Minibinder design against a Qingdaovirus macro domain-containing protein

Target sequence: MSIRIVKGDAITALLNGDIDYLVHQTNAVGGFGSGIAGQIRKRIPQAYQAYKDNYDFWINQGYDNIPLGNISTGGNVIHLHSQLNYGRSGKRYTNYGAMANGFNYLPEVLYDMDESPEDIVIGLPYLMGCGLGGGDWNIVYELIEQCLAPNVKEVIIYQL

Starting minibinder: KENIIELNLSPETAKKLLKDEDFRKNTYLLDYELVKDENGKPVLRITIRKAKPEDRKESKKKYDEALKEVEEYLK

Backbone model:
């Protein structure tokens, strides 16, 4: 396994085949409009549709939100539901426990998609969960390094 | 042994995570050990799993104990 940080656009990298899947943090309450999510919605609309379908599924099961730490997928985009709400208040929305649980769950999701995780290259955005989500990148990076990277072929972090 | 997560945290990250309410509520601390890595740097090794509803009281107790030990080390 390895981790490297490169300059570039993670969505472009996914569309160019430089990575197999793009992981990003999403809220659990149906929003998909800010940060990289907004760009994913524009450029890979089926990824957004998969998020919406998964949200609707959980609501129809009687939940108030997607259970934190769960994952949904579409268009080779992986939605890590590691924050409950979202906002511009400056408070932290990123849930580190949900992130750790989600990263640990990801190999099972990949197996269910008939992937071999050890052959999979994951891309994700630099400062994932750290902008409006308010996370501490040092913490997020340690979680990536120890909960995600050991289970896949490579993690590439894209810094614009 | 499903959902077992092993983390080797820097002391600075450990202090922040062990007192973080979202982390503590979503995980259950199975074990912890303050050790040194191959370069002699201090590392908090923890073993956690996804939290269950029945864990709440015991989880708080375990995290409070671990946090206390890390805070004493960093003094």
């Amino acid at each position: 396994m390895s981790i490297r940080i490169v300059k570039g656009d993670a969505i472009t990298a996914l569309l160019n085949g430089d990575i197999d899947y793009l992981v990003h943090q999403t809220n659990a309450v149906g929003g998909f409009g800010s940060g990289i999510a907004g760009q994913i919605r524009k450029r890979i609309p089926q990824a957004y549709q998969a998020y919406k379908d998964n949200y609707d599924f959980w609501i129809n099961q009687g939940y108030d939100n997607i259970p934190l730490g769960n994952i949904s997928t579409g268009g080779n985009v992986i939605h890590l539901h590691s924050q409950l709400n979202y906002g511009r208040s400056g408070k932290r929305y990123t849930n580190y426990g949900a992130m750790a649980n989600g990263f640990n769950y990801l190999p099972e999701v990949l197996y269910d998609m008939d992937e071999s995780p050890e052959d999979i290259v994951i891309g994700l955005p630099y400062l994932m969960g750290c902008g409006l989500g308010g996370g501490d990148w040092n913490i997020v990076y340690e979680l990536i390094e120890q909960c995600l990277a050991p289970n896949v072929k490579e993690v590439i972090i894209y810094q614009l | 042994k499903e959902n077992i997560i092993e983390l080797n945290l820097s002391p600075e990250t450990a202090k922040k995570l062990l007192k973080d309410e979202d982390f503590r509520k979503n995980t259950y601390l199975l074990d912890y050990e303050l050790v040194k890595d191959e370069n002699g740097k201090p590392v908090l090794r923890i073993t956690i799993r996804k939290a269950k509803p029945e864990d709440r009281k015991e989880s708080k107790k375990k995290y409070d104990e671990a946090l206390k030990e890390v805070e004493e080390y960093l003094k």

Every structure and binding effect described here is a computational prediction, not a measurement.

Trial 1. The model suggests that N8Q with D22S leaves affinity about where it was. Binder residue 8 hydrogen-bonds to target Gln146 through its backbone, and glutamine preserves that bond. In the binder's second helix, Ser22 trades the aspartate's salt bridge with target Arg92 for a hydrogen bond, stays against Asn95 and adds a bond to the Tyr96 backbone. These bonds may compensate for the lost charge pair. The starting sequence remains the working design.

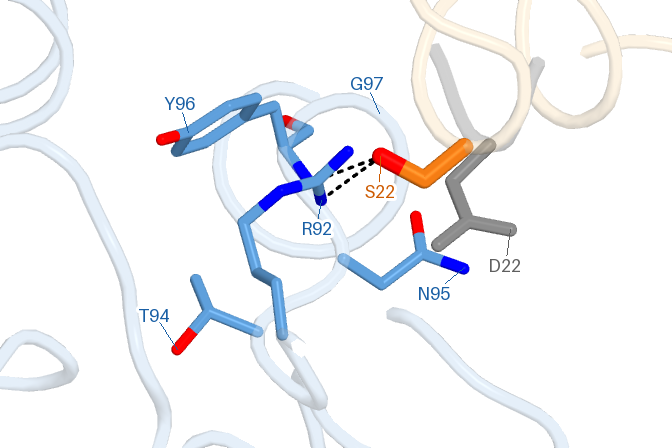
D22S near target Arg92, Asn95 and Tyr96, with the old side chain in gray, the new one in orange and target residues in blue. The close-ups each come from a single predicted structure, whose polar contacts are dashed; a bond that most other predictions lack is treated as absent in the text.

Trial 2. With K16E and T27F, the predicted interface is likely far worse than that of the working design. In the binder's first helix, Glu16 still touches target Ile139 but loses the lysine's salt bridge with Asp136. On the second strand, Thr27 only grazes target Gly97 and Asn101, whereas Phe27 presses against Ala100 and Asn101. Binder Asn26 loses its hold on Gly97 and Asn101, and binder Asp20 leaves target Tyr96. Charge reversal, added bulk or both could be responsible.

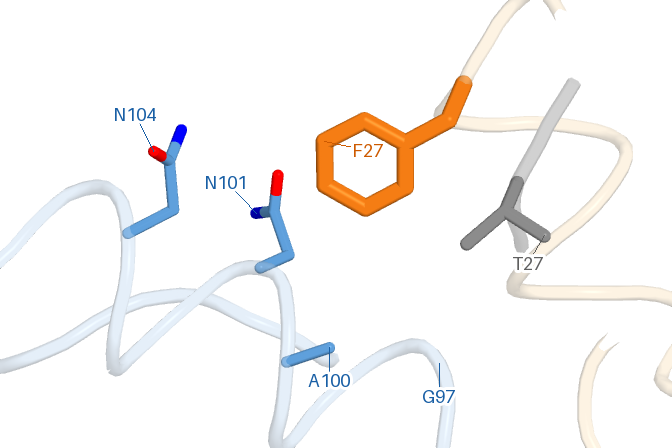
T27F beside target Gly97, Ala100, Asn101 and Asn104.

Trial 3. The computed verdict on N8Y with L17F is greatly reduced binding. The variant cannot be placed reliably on the target, so its contacts are unknown. In the working design, the Asn8 backbone bonds to target Gln146, and first-helix Leu17 lies against target Tyr96 and Ile139. A ring may not fit where that leucine sits, but the two mutations cannot be separated.

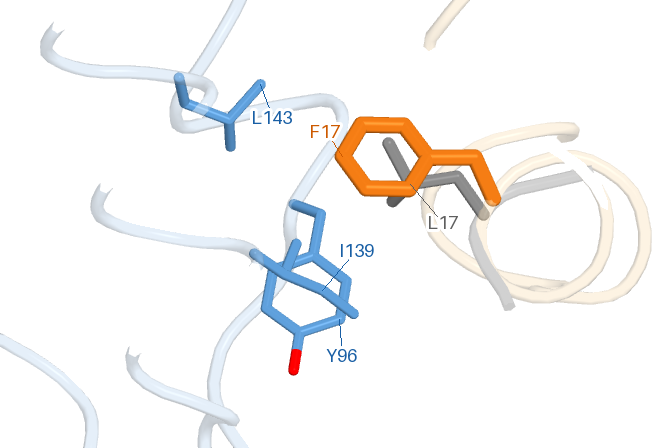
L17F with target Tyr96, Ile139 and Leu143.

Trial 4. The model suggests that I5L with K25E makes affinity much higher than before. On the binder's first strand, Ile5 touches target Ala100 and Asn104, while Leu5 touches Asn104 and Cys147. The backbone of binder Asn3 also gains a hydrogen bond to Asn104. Second-helix residue 25 has no lasting contact with the target in either form. Leucine's branching, farther from the backbone, may seat the strand better, though an indirect contribution from Glu25 is possible. Both mutations enter the working design.

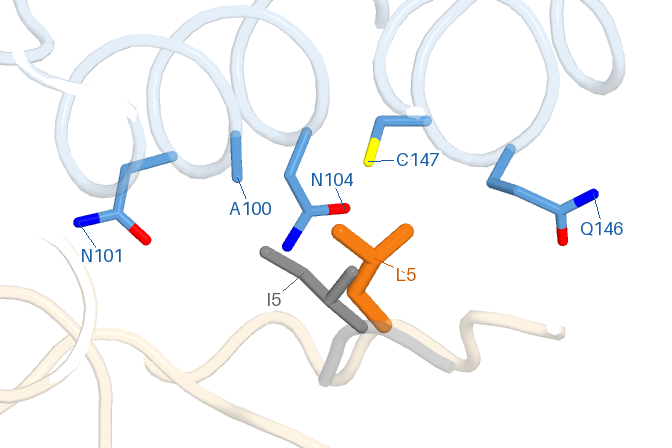
I5L among target Ala100, Asn104 and Cys147.

Trial 5. The modelled interface for Y28F is likely about equal to that of the working design. This second-strand binder residue does not engage the target consistently as tyrosine or phenylalanine, which may be why removing the hydroxyl matters little. The mutation is not kept.

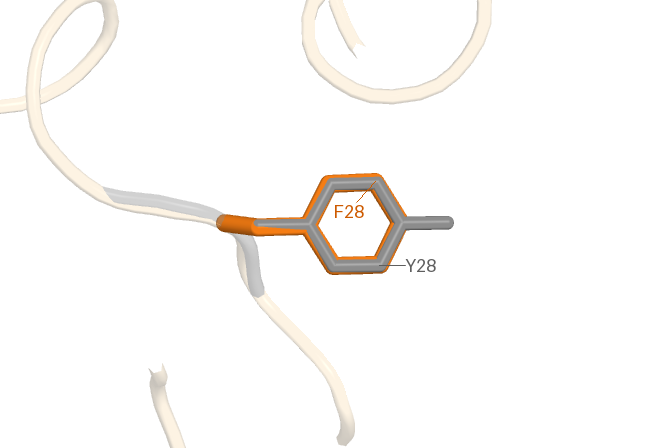
Y28F, with no target residue near enough to draw.

Trial 6. The predicted verdict on N26S is reduced binding. Like the asparagine, Ser26 in the binder's second helix hydrogen-bonds to target Asn95, rests on Gly97 and bonds through its backbone to Asn101. The contacts do not explain the decline, and the binder keeps Asn26.

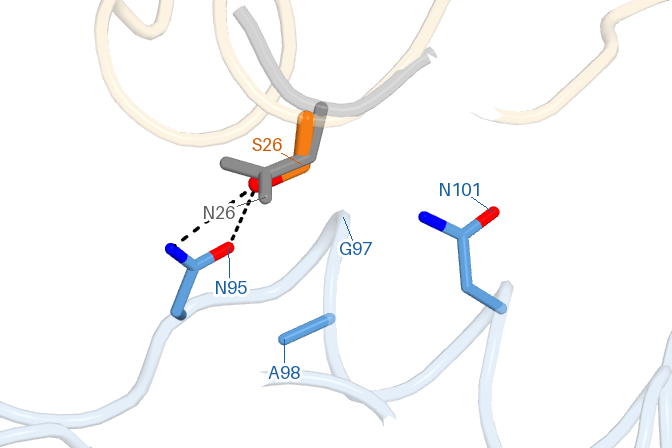
N26S beside target Asn95, Gly97 and Asn101.

Trial 7. The model suggests that P11L with Y28F raises affinity. Neither binder position, 11 in the first helix or 28 in the second strand, holds a steady contact with the target before or after. Since Y28F alone is neutral, the gain seems to come from P11L or from the pairing. Replacing proline might change how the helix begins, but that is conjecture. Both mutations are carried forward.

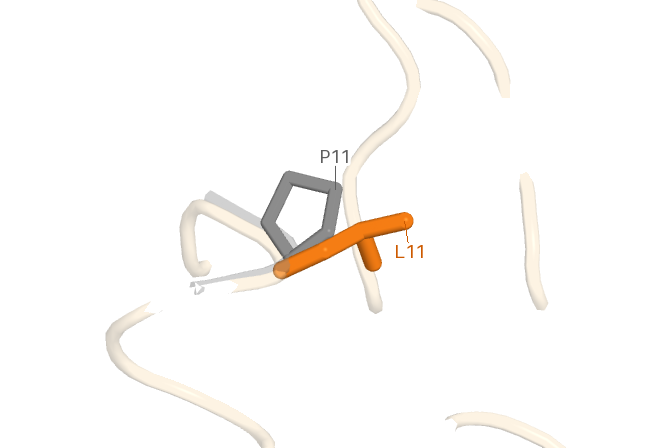
P11L, with no target residue within drawing distance.

Trial 8. With L5I and T13I, the computed interface is likely worse than that of the working design. Binder residue 5 shifts from target Cys147 back to Ala100, and binder Asn3 loses its backbone bond to Asn104. Binder Leu7 exchanges Cys147 for target Leu143. In the first helix, Ile13 touches target Asn138, Ile139 and Glu142 but lacks the threonine hydroxyl that bonds to Glu142. The backbone bond from binder Ser10 to that glutamate also goes. Either mutation could account for the decline, and neither is kept.

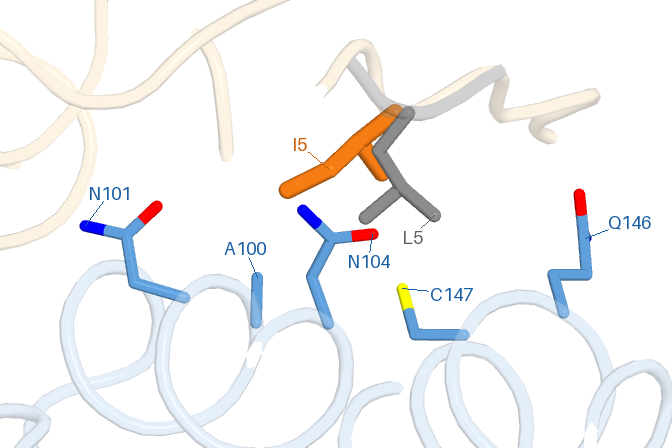
L5I among target Ala100, Asn104 and Cys147.

Trial 9. The modelled verdict on N8Q with T27F is sharply reduced binding. Binder Gln8 retains the backbone bond to target Gln146. Phe27 replaces the threonine's glancing contact with packing against target Gly97, Ala100 and Asn101, and binder Asn26 gains a bond to Asn101. However, binder Asn3, Leu5 and Phe23 lose contacts with target Asn104, Cys147 and Tyr96, respectively. As in trial 2, the ring may be wedging the surfaces apart, although neither trial tests it alone.

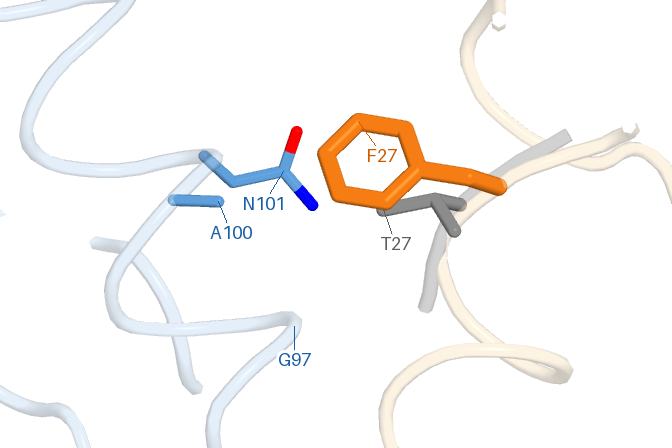
T27F beside target Gly97, Ala100 and Asn101.

Trial 10. The model suggests that K1F with L17K leaves affinity far lower than before. No dependable bound arrangement emerges, so only the old contacts can be read. Lys1, at the binder's tip, merely brushes target Glu108, while Leu17 covers target Tyr96 and Ile139. Putting a charge on that hydrophobic patch is a plausible cause, but Phe1 may contribute. The working design stands.

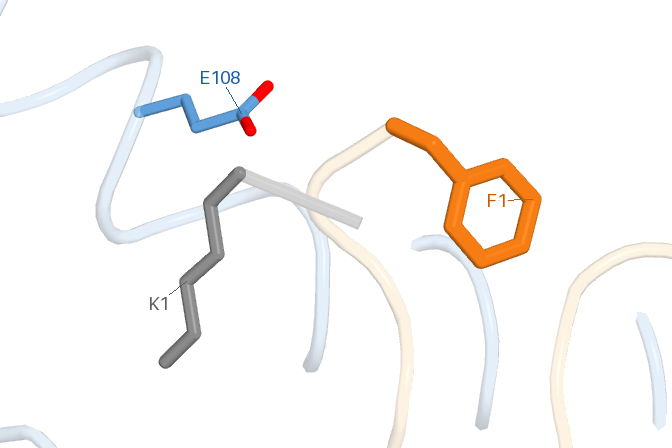
K1F near target Glu108, with the variant superimposed on the earlier design's pose.

Trial 11. The predicted interface for S10K with F23T is likely much poorer than that of the working design. In the loop before the binder's first helix, Lys10 keeps the backbone bond to target Glu142 but replaces serine's side-chain hydrogen bond with simple packing. In the second helix, Thr23 scarcely reaches target Tyr96, on which the phenylalanine rests. Binder Leu9 and Thr27 pick up contacts with target Glu142 and Gly97, respectively, apparently too little to offset the lost bond and aromatic packing.

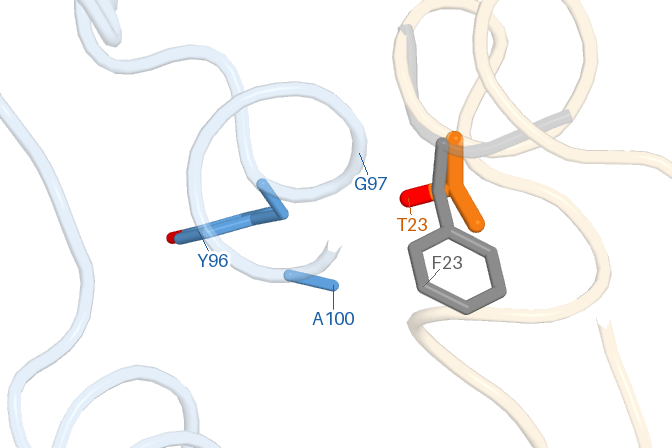
F23T with target Tyr96, Gly97 and Ala100.

Trial 12. The computed verdict on D22V is much weaker binding. Binder Val22 lies against target Arg92 and Asn95, but can form neither aspartate's salt bridge nor serine's hydrogen bonds. Farther away, binder Asn3 loses its backbone bond to target Asn104 and binder Leu7 leaves Gln146 and Cys147, while binder Leu5 and Asn26 gain some packing. The site appears to prefer a polar partner, so Asp22 stays.

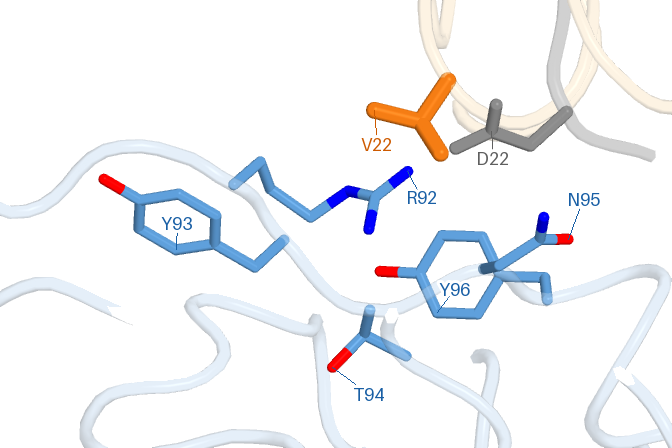
D22V beside the target stretch from Arg92 to Tyr96.

Trial 13. The model suggests that K16N with D22W lowers affinity. Binder Asn16 remains on target Ile139 without the salt bridge to Asp136. Binder Trp22 spreads across the target loop from Arg92 to Asn95 but gives up the salt bridge to Arg92, and binder Leu5 adds a contact with Ala100. Broader packing seems not to replace the polar pairings, though each mutation's share is unknown.

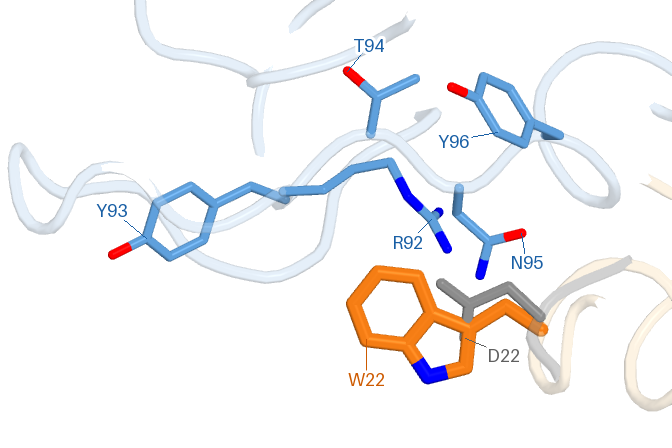
D22W with target Arg92, Tyr93, Thr94 and Asn95.

Trial 14. For D22R, the modelled interface is likely worse than that of the working design. Binder Arg22 hydrogen-bonds to the backbone of target Arg92 and Tyr93 and still touches Asn95, but it puts a positive charge beside Arg92 in place of a salt bridge. Repulsion probably outweighs the new bonds, which may in turn explain why arginine costs less than valine.

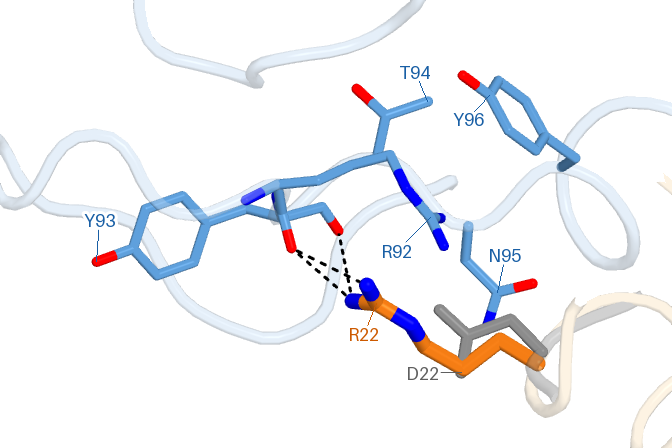
D22R near target Arg92, Tyr93 and Asn95.

Trial 15. The predicted verdict on L17I with N26S is reduced binding. Binder Ile17 keeps target Tyr96 but loses the leucine's contact with Ile139. Binder Ser26 preserves the contacts with target Gly97 and Asn101 and bonds to Asn95. Elsewhere in the binder, Leu5 and Thr27 gain packing, while Asn3 loses its backbone bond to target Asn104. N26S is unfavorable alone in trial 6, so any cost of L17I is uncertain. Neither is kept.

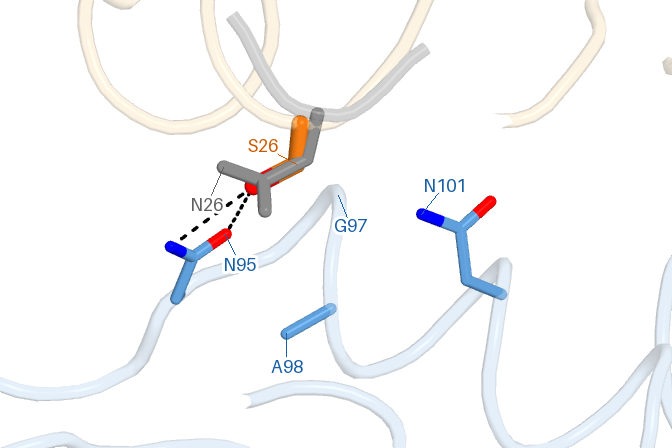
N26S with target Asn95, Gly97, Ala98 and Asn101.

Trial 16. The model suggests that T27V leaves affinity higher than before. Binder Thr27 only skims target Gly97 and Asn101, whereas Val27 settles against Gly97. Valine swaps a hydroxyl for a methyl group at nearly the same size. That probably suits the helix surface exposed by the glycine, without the crowding suspected for phenylalanine. T27V joins the working design.

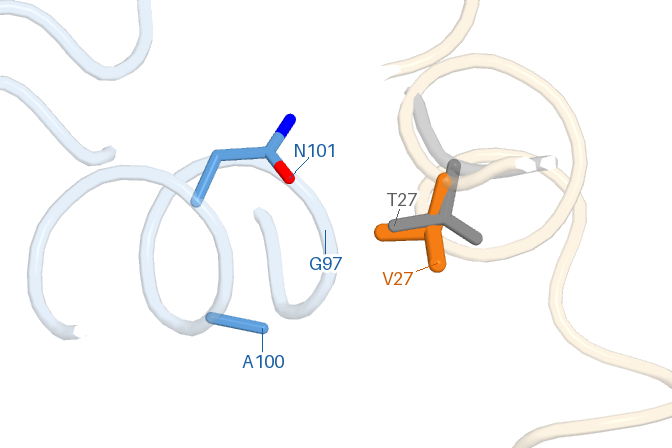
T27V beside target Gly97, Ala100 and Asn101.

Trial 17. With E6R and D20P, the computed interface is likely far worse than that of the working design. First-strand binder residue 6 hardly meets target Gln146 with either side chain. In the loop between the binder's first two helices, Asp20 forms a salt bridge with target Arg92, while Pro20 makes no persistent contact. Binder Asn26 gains a bond to target Asn95. The missing charge or a constrained loop could explain the result, though E6R cannot be excluded.

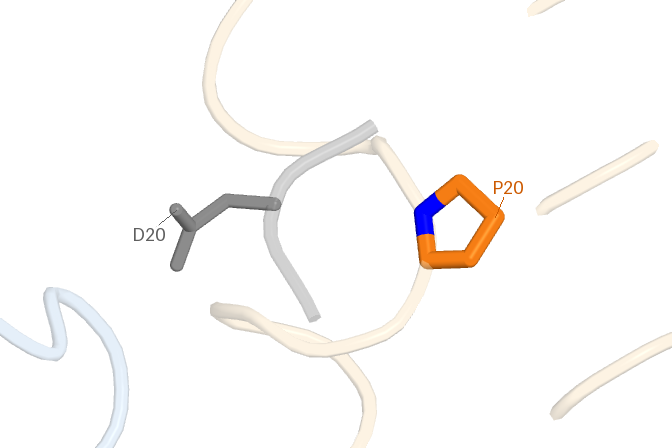
D20P, with the old binder superimposed on the new pose and no target residue close enough to draw.

Trial 18. The modelled verdict on N8Q with T13R is greatly reduced binding. Binder Gln8 again keeps the backbone bond to target Gln146. Binder Arg13 replaces threonine's hydrogen bond to target Glu142 with a salt bridge and moves from Ile139 to Asn138. Although binder Asn3 and Leu9 gain contacts, Ser10 loses its backbone and side-chain bonds to Glu142. The long arginine may disrupt a close hydrogen-bond network worth more than the new charge pair, but its effect is not isolated. Neither mutation is kept.

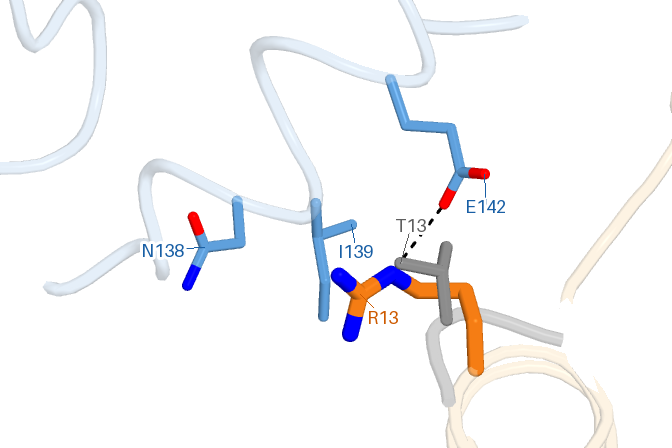
T13R with target Asn138, Ile139 and Glu142.

The best design overall comes from trial 16 and carries I5L, P11L, K25E, T27V and Y28F. It is predicted to bind far better than the starting design, with a confidently modelled interface.

Final sequence: KENILELNLSLETAKKLLKDEDFRENVFLLDYELVKDENGKPVLRITIRKAKPEDRKESKKKYDEALKEVEEYLK

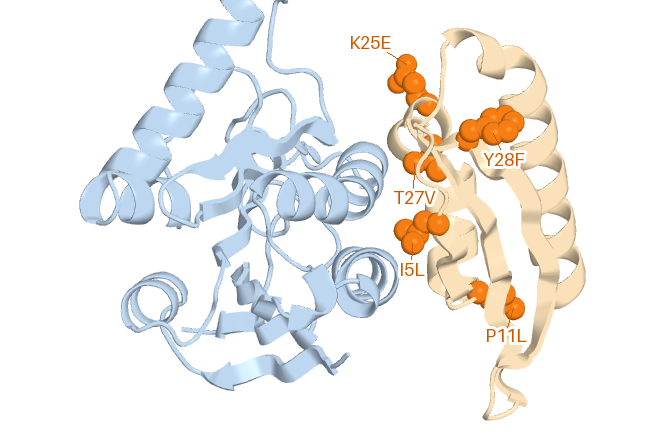
The whole final complex, with the target in pale blue, the binder in pale orange and side chains that differ from the start as orange spheres.

The predictions favor closely fitted hydrophobic side chains over the target's helices: binder Leu5 on target Asn104 and Cys147, Leu7 on Gln146 and Cys147, Leu17 on Tyr96 and Ile139, Phe23 on Tyr96, and a small nonpolar Val27 on Gly97. Of these, only the valine is supported by a mutation tested alone. Away from the interface, they also favor Leu11 over proline, at least alongside Phe28.

Around that packing, they favor matched polar groups. The small hydroxyl side chains of binder Ser10 and Thr13 hold target Glu142, binder Lys16 pairs with target Asp136, and binder Asp20 and Asp22 pair with target Arg92, with serine apparently tolerated at 22. The backbones of binder Asn3, Asn8 and Asn26 bond to target Asn104, Gln146 and Asn101, respectively, and asparagine is preferred to serine at 26.

The predictions disfavor hydrophobic or positive residues at binder position 22. On the weaker evidence of paired mutations, they also disfavor a ring at 27, replacing Leu17, shrinking Phe23, removing the charges at 16 or 20, and putting larger side chains in place of the hydroxyls at 10 or 13.